The target is a cupin domain-containing protein.

Target sequence: MVEPVNLKEHIEYSTGSVVSRTLKENRAGTITLFAFDAGQGLSEHSAPFDAVVQVIDGEGRFIIGGEEHDLKSGQLIIMPANVPHAVRAKQKFKMLLTMLRA

Starting antibody Fv, numbered sequentially along each chain: VH: QVQLQQSGPRLVRPSQTLSLTCAISGDSISSLYIPWSWIRQSPSRGLEWLGRTVYKSKWNNEYAVSVKSRITVNPDTSRNQFTLQLNSVTPEDTALYYCARIRSGPLGFYFAYWGQGTLVTVSS VL: QSALTQPASVSGSPGQSITISCTGTSSDIGKYDYVTWYQQHPDKAPKVLLYYAFIRPSGVSSRFSGSKSGNTASLTISGLQAEDQADYHCSSYTSSKQWVFGGGTKLTVL

Folding the sequences together gives this model.
Amino acid sequence: MVEPVNLKEHIEYSTGSVVSRTLKENRAGTITLFAFDAGQGLSEHSAPFDAVVQVIDGEGRFIIGGEEHDLKSGQLIIMPANVPHAVRAKQKFKMLLTMLRA
Amino acid sequence: QVQLQQSGPRLVRPSQTLSLTCAISGDSISSLYIPWSWIRQSPSRGLEWLGRTVYKSKWNNEYAVSVKSRITVNPDTSRNQFTLQLNSVTPEDTALYYCARIRSGPLGFYFAYWGQGTLVTVSS
Amino acid sequence: QSALTQPASVSGSPGQSITISCTGTSSDIGKYDYVTWYQQHPDKAPKVLLYYAFIRPSGVSSRFSGSKSGNTASLTISGLQAEDQADYHCSSYTSSKQWVFGGGTKLTVL
Repeated sequence: MVEPVNLKEHIEYSTGSVVSRTLKENRAGTITLFAFDAGQGLSEHSAPFDAVVQVIDGEGRFIIGGEEHDLKSGQLIIMPANVPHAVRAKQKFKMLLTMLRA
Repeated sequence: QVQLQQSGPRLVRPSQTLSLTCAISGDSISSLYIPWSWIRQSPSRGLEWLGRTVYKSKWNNEYAVSVKSRITVNPDTSRNQFTLQLNSVTPEDTALYYCARIRSGPLGFYFAYWGQGTLVTVSS
Repeated sequence: QSALTQPASVSGSPGQSITISCTGTSSDIGKYDYVTWYQQHPDKAPKVLLYYAFIRPSGVSSRFSGSKSGNTASLTISGLQAEDQADYHCSSYTSSKQWVFGGGTKLTVL
């Protein structure tokens, strides 16, 4: 994929659901788009890799190590490896998630 | 694009060892924290996960309880592949065997990539 | 015996909605959200429809949706179409590091 991608338009919301779209996966990590309808979220979990989250549309709530962070479009947060985290969509939002495998 | 290509015999006699190979392209067998798995399918038992190998500073294996005493999954870094060895097979081990890779990602925890399948018949 | 319980078969007519259940225990479906639903057509490898109980990969029809309550996960197919005729499998991950599957459900579109 050599052509530029408009991130907001590259994934669509779906009523009552969470949709994902992987843009890249290799041994260095992944780059994935997510679209959350209002009221959706991801239960608390952890992963063995750092994950860089960029909100690209709307506003999302991220609970990292028990602390809440509200991110709006244009903001970035790092979810450190092995720290429990959860995601909540009070309103619909989209994010770009980059996982670093190192 | 990750692709998995299987090879190995389709007929195995009872009491022998079933041995299958899964060659990997588009990724490395040594990718950190990526489980490489074997799954089989039969009409009587459906899909069964058999075991996996994963590199986490050293190779770590986990096997299904039902086959743990008979199974080995081995990585081969020089050929970028991994193998299944199932000892002392019986006709109950007749199944369609798949190799599979779990999707890597903070939320990816499912078998996203599958080999083409190898139907192995165990009979005399 | 499968670790997860699915109905052996379900059927529906084009345009209807159907639901396939997958029941486990407090050590798998009741503990984690790592429920995955796979569709399998004859002579094909399984294909992911939903993961994490309800996340749908881009490219999978929005007619497929998932939910989970207690020890039971559900796959719902709305607007049933002839091509939905296939086998459907659920899977989960256990607290003892085992992947487990349901016995599979054959969907017949009438």

All structures and binding outcomes here are computational predictions, and none has been measured.

The first design is heavy R101N, replacing a CDR-H3 arginine that forms a salt bridge with target E25 but also lies near the like-charged target R101. Predicted binding is sharply reduced, so the starting Fv remains the parent sequence. The mutant cannot be placed reliably on the target, which suggests that the salt bridge is worth more than any relief from repulsion.

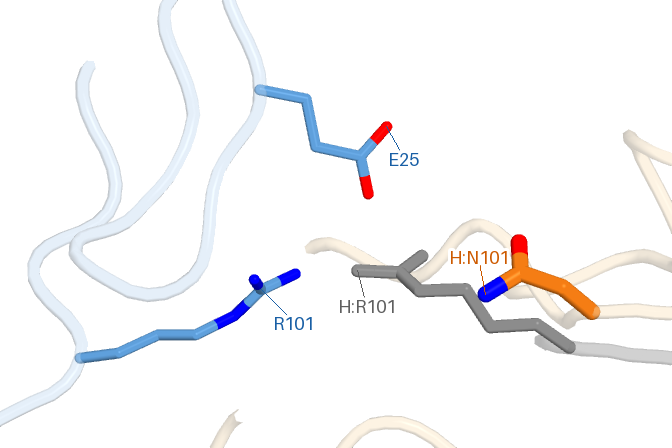
Heavy R101N, with the old side chain in gray, the new one in orange, and target E25 and R101 in blue. The close-ups each come from a single predicted structure, whose polar contacts are dashed; the description keeps to bonds found in a majority of the models.

Heavy R101Y/light I55F changes the same arginine along with a CDR-L2 isoleucine resting against target V18 and L42. This comes out far behind in the prediction, with no dependable binding geometry. Losing the salt bridge could be enough, so the phenylalanine cannot be judged separately.

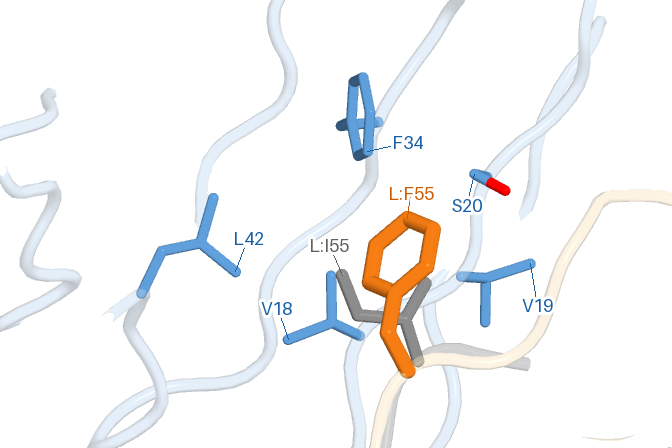
Light I55F laid onto the parent's pose, near target V18, F34 and L42.

Light D33Y replaces a CDR-L1 aspartate that hydrogen-bonds to target S43. Predicted binding is essentially unchanged, and the mutation is not kept. Tyrosine preserves the bond and also leans against that serine, but heavy I34 loses contact with target R101 and light I55 with target L42, perhaps cancelling any gain.

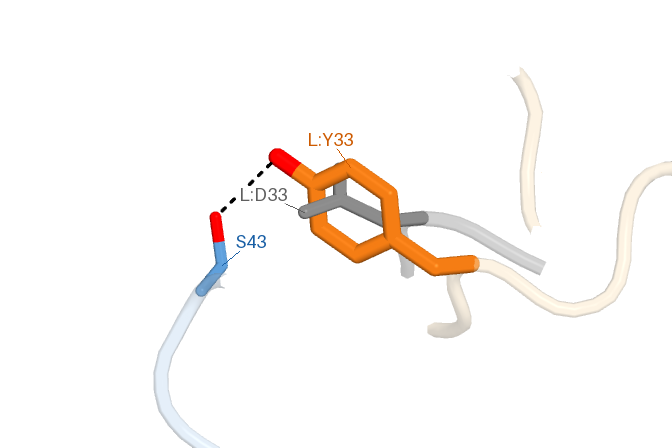
Light D33Y beside target S43.

In heavy S31I/G105A, both original residues are peripheral: the serine grazes target R27 and R101, and the glycine target T30 and M99. The predicted effect is neutral, leaving the parent sequence in place. Isoleucine settles against target N26 and R27, alanine finds no lasting partner, and the heavy L32 backbone gains a hydrogen bond to target R101. Extra contacts do not automatically help.

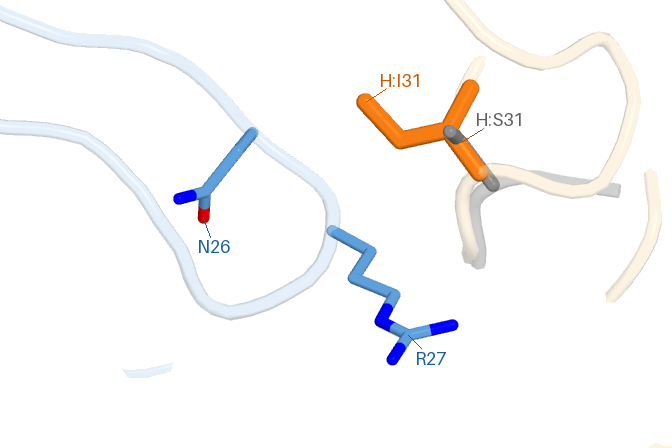
Heavy S31I near target N26 and R27, with the old binder laid onto the new pose.

Heavy S30Y enlarges a CDR-H1 residue that has no consistent contact with the target. It comes out about level in the prediction and is dropped. The ring only brushes target R27, probably too little to matter, while heavy I34 slips off target R101 and heavy P106 off target M99.

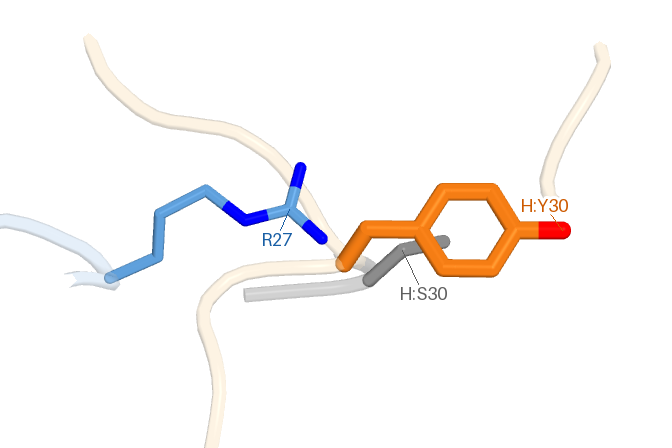
Heavy S30Y near target R27, with the old binder laid onto the new pose.

Next is heavy Y33E/light R56V. The tyrosine lies against target P48 and F49, while the arginine hydrogen-bonds to target S14 and pairs its backbone with the strand at target V18 and S20. The predicted effect is strongly negative, and no trustworthy complex emerges. Disturbed strand pairing is a plausible cause, though either mutation could be responsible.

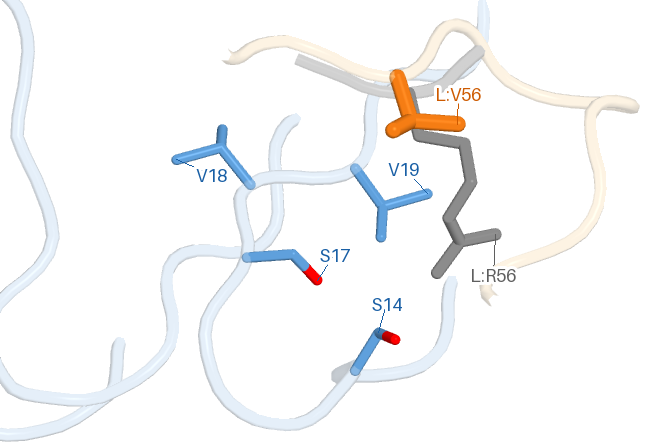
Light R56V laid onto the parent's pose, near target S14, V18 and V19.

Heavy G105A/L107Q combines the earlier alanine with a change to the CDR-H3 leucine nestled among target F34, L42 and H45. Predicted binding falls steeply. The binding mode is uncertain, but glutamine is the likelier culprit: the alanine was tolerated in another pairing, and a polar amide is a poor match for this largely hydrophobic patch.

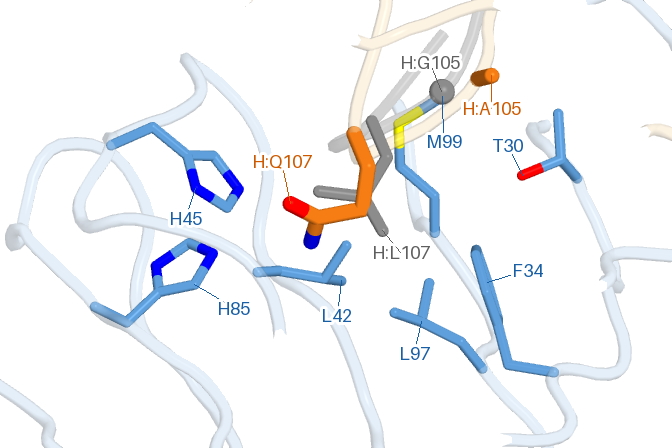
Heavy G105A/L107Q with target F34, L42, H45 and M99.

Heavy P106K alters the neighbouring proline, which sits on target L97 and M99. This design lands far behind in the prediction and has no well-defined placement. Lysine probably pays for bringing a charge into nonpolar surroundings.

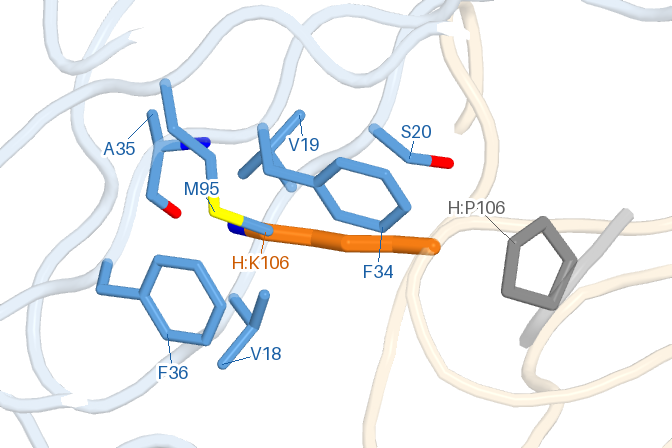
Heavy P106K laid onto the parent's pose, with target V18, S20, F34 and F36.

Heavy Y33D, on its own, removes the ring that contacts target P48 and F49. Predicted binding is greatly improved, and this becomes the parent sequence. Aspartate still touches target F49, and the backbones of heavy D33 and L32 now hydrogen-bond to target R101. That arginine also meets heavy S104 and is no longer close to heavy R101. A small acidic residue may help CDR-H1 accommodate the target's positive charge, although no new salt bridge appears.

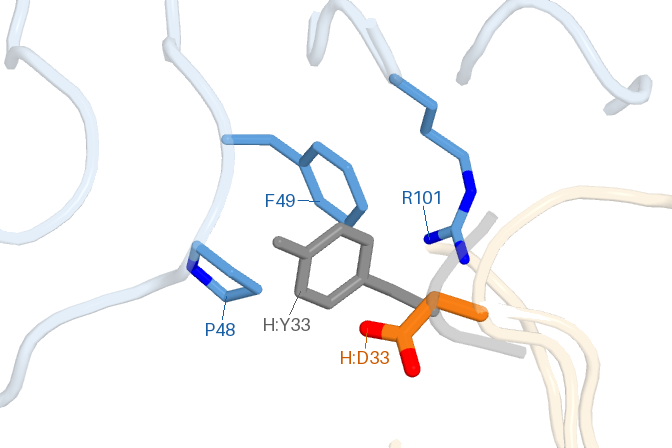
Heavy Y33D with target P48, F49 and R101.

Heavy D33Y/light I55V reverts that aspartate, with its contacts to target F49 and R101, and shortens the isoleucine on target V18 and L42. The predicted effect is large and negative. Both CDR-H1 backbone bonds to target R101 vanish, and valine reaches only target V18. The reversion alone could explain the loss.

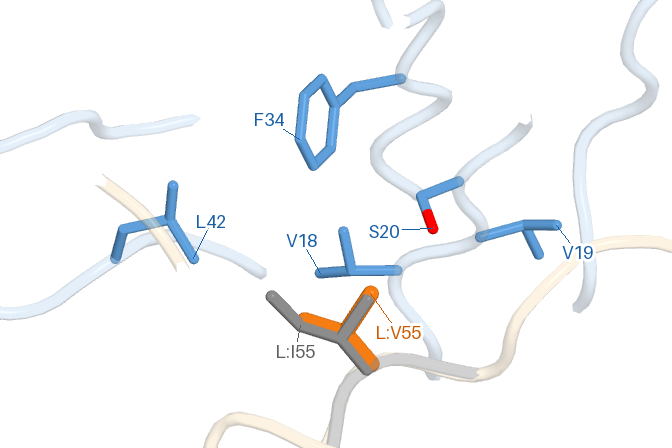
Light I55V with target V18, F34 and L42.

Heavy S31Y/R103N changes a serine that skims target R27 and an arginine that, in the current parent sequence, hydrogen-bonds to target T22 and T32. Predicted binding is much reduced. No reliable structure is available to explain why; asparagine may fit CDR-H3 poorly, or tyrosine may crowd CDR-H1.

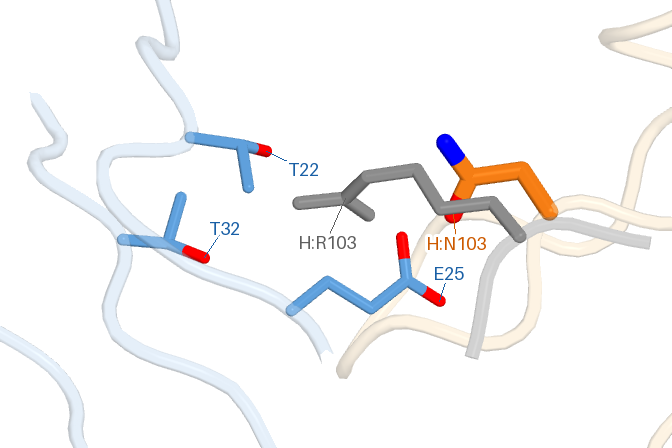
Heavy R103N with target T22, E25 and T32.

In heavy P106L/light R56T, the proline being replaced now contacts target T32, F34, L97 and M99, and the arginine still bonds to target S14, V18 and S20. The pair comes out far behind in the prediction. Leucine retains only target L97 and M99, while threonine bonds to target S20 and T22, suggesting a shift along the strand. Heavy D33 and S104 also lose their backbone bonds to target R101, so the disturbance seems to spread across the interface.

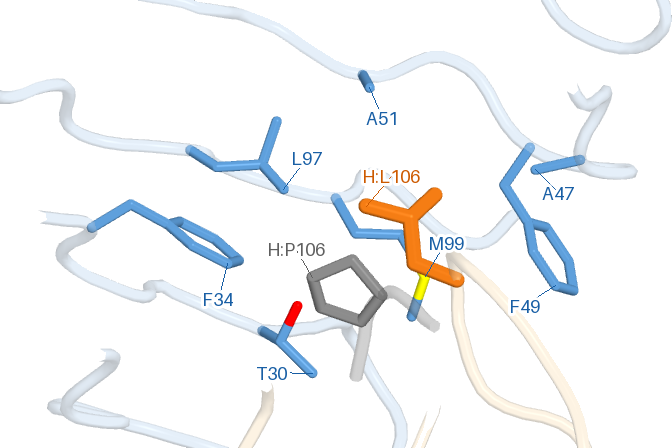
Heavy P106L with target F34, F49, L97 and M99.

Light Y34N/R56E swaps a tyrosine at the fringe of target S46 and reverses the charge of that same strand-pairing arginine. Predicted binding drops heavily, and the complex is too uncertain to read contacts from. Every replacement of light R56 has accompanied a large loss, which implicates it, though it has never been changed alone.

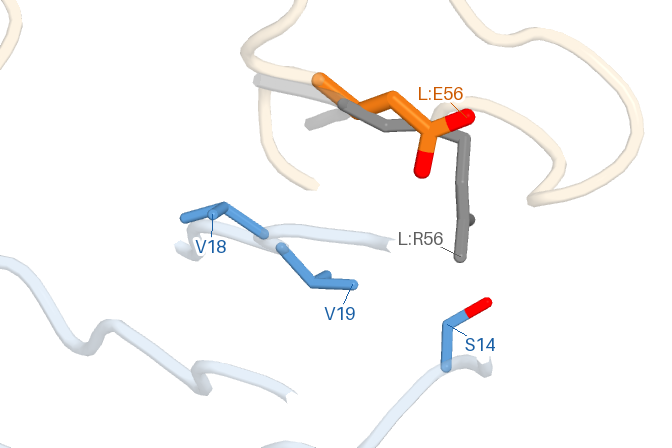
Light R56E laid onto the parent's pose, near target S14, V18 and V19.

Heavy R103S/P106L replaces the arginine bonded to target T22 and T32, plus the proline on the patch around target F34 and L97. The predicted effect is positive, and both mutations enter the parent sequence. Serine only grazes target E25 and leucine contacts just target L97, so the contacts do not explain the gain. A small residue at heavy 103 may let the loop settle more easily. The result also suggests that the earlier losses were not simply due to removing this arginine or introducing this leucine.

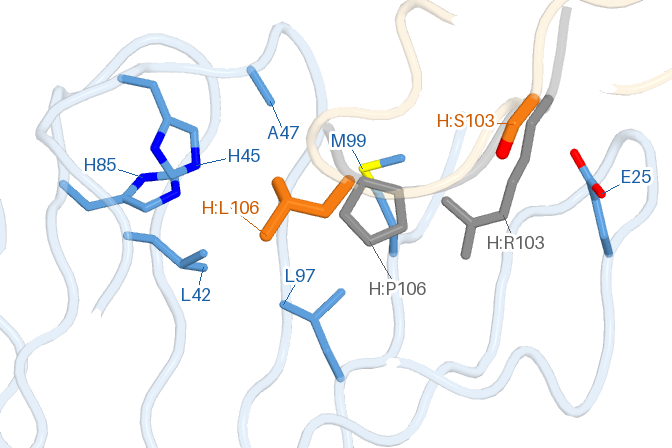
Heavy R103S/P106L with target E25, H45, L97 and M99.

Heavy L32T/F109Y changes a leucine that touches target F49 and bonds through its backbone to target R101, together with a phenylalanine lacking any stable target contact. It comes out ahead in the prediction, and both are carried forward. Threonine keeps the leucine's contacts, and tyrosine just reaches target P48. More polar side chains may suit these positions, but the contacts offer no clear reason to credit either.

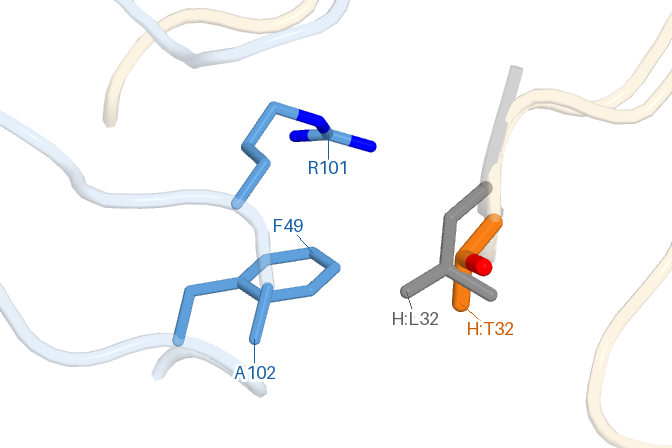
Heavy L32T with target F49, R101 and A102.

Heavy L106P/light F54N restores proline in place of the leucine on target L97 and replaces a phenylalanine now only brushing target V18. Predicted binding improves, making this the parent sequence. Proline contacts target T32, F34 and L97, and asparagine hydrogen-bonds to target Q40. Broader packing could help, as could trading an underused ring for a polar partner, but their shares cannot be separated.

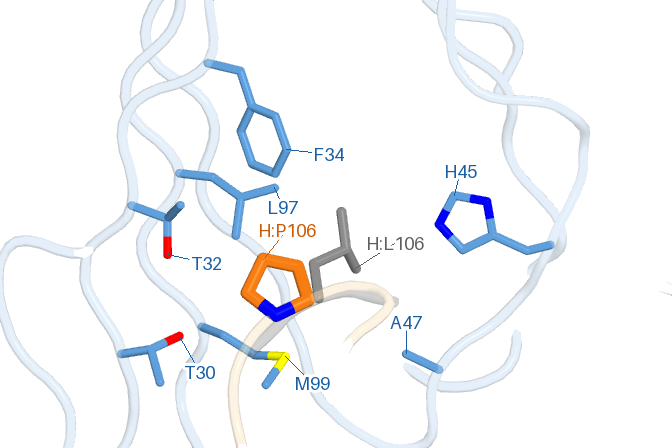
Heavy L106P with target T32, F34 and L97.

Heavy G105S/light S58R alters a glycine loosely adjoining target E25, T30 and M99, and a serine that pairs backbones with target S20 and rests on target R21. Predicted binding is strongly reduced, so neither is kept. The new serine bonds to target T22, while arginine preserves the old contacts but puts positive charge beside target R21. Heavy S28 also loses its packing against target R27, as do heavy I34 and S104 against target R101. Charge repulsion, a nudged CDR-H3 or both may be to blame.

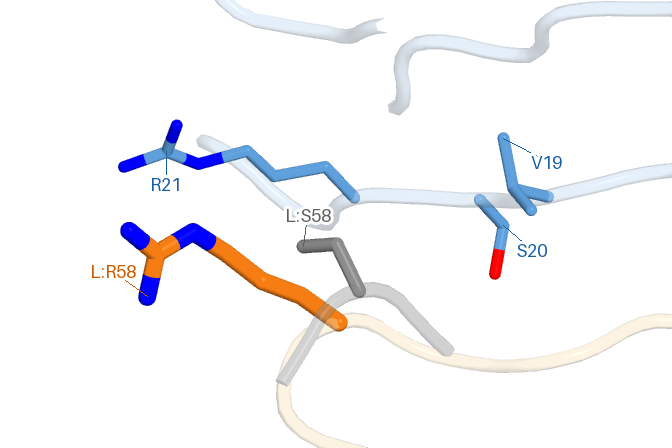
Light S58R with target V19, S20 and R21.

The best design overall carries heavy L32T/Y33D/R103S/F109Y and light F54N. It comes out far ahead of the starting Fv in the prediction, with a confidently modelled interface.

Final sequence: VH: QVQLQQSGPRLVRPSQTLSLTCAISGDSISSTDIPWSWIRQSPSRGLEWLGRTVYKSKWNNEYAVSVKSRITVNPDTSRNQFTLQLNSVTPEDTALYYCARISSGPLGYYFAYWGQGTLVTVSS VL: QSALTQPASVSGSPGQSITISCTGTSSDIGKYDYVTWYQQHPDKAPKVLLYYANIRPSGVSSRFSGSKSGNTASLTISGLQAEDQADYHCSSYTSSKQWVFGGGTKLTVL

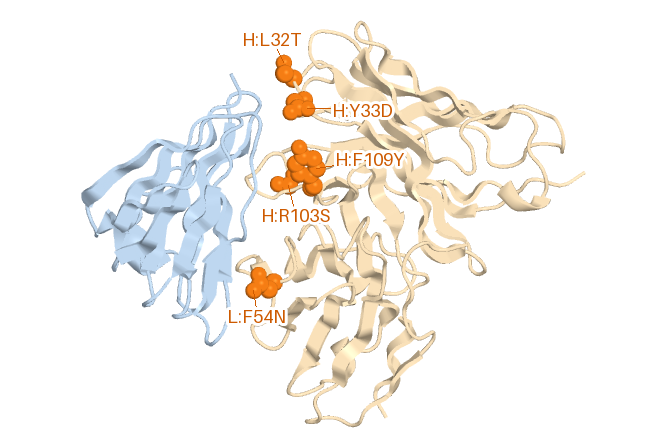
The final complex, with the target in pale blue, the binder in pale orange and side chains that differ from the start as orange spheres.

Against this target, the predictions favor a binder that surrounds target E25 with a positive charge at heavy R101 and hydrogen-bond donors at heavy S104 and Y113. Target R101 is best met by the backbone of heavy 32, 33 and 104, and the short, acidic heavy D33 is the clearest single improvement. The hydrophobic surface around target F34, L42 and L97 calls for nonpolar side chains at heavy 106 (proline or leucine), heavy L107 and light I55. Light R56 and S58 supply backbone pairing along the strand at target V18 to S20, supported by hydrogen bonds from light Y51 to target S20, light D33 and Y52 to target S43, and light N54 to target Q40. Heavy T32, S103 and Y109 and light N54 are favored only on the evidence of paired mutations.

The predictions argue against removing heavy R101 or putting a positive charge at heavy 106. With less certainty, they also disfavor a polar residue at heavy 107, replacing light R56, and placing arginine beside target R21. Extra bulk at heavy 30, heavy 31 or light 33 brings no predicted benefit.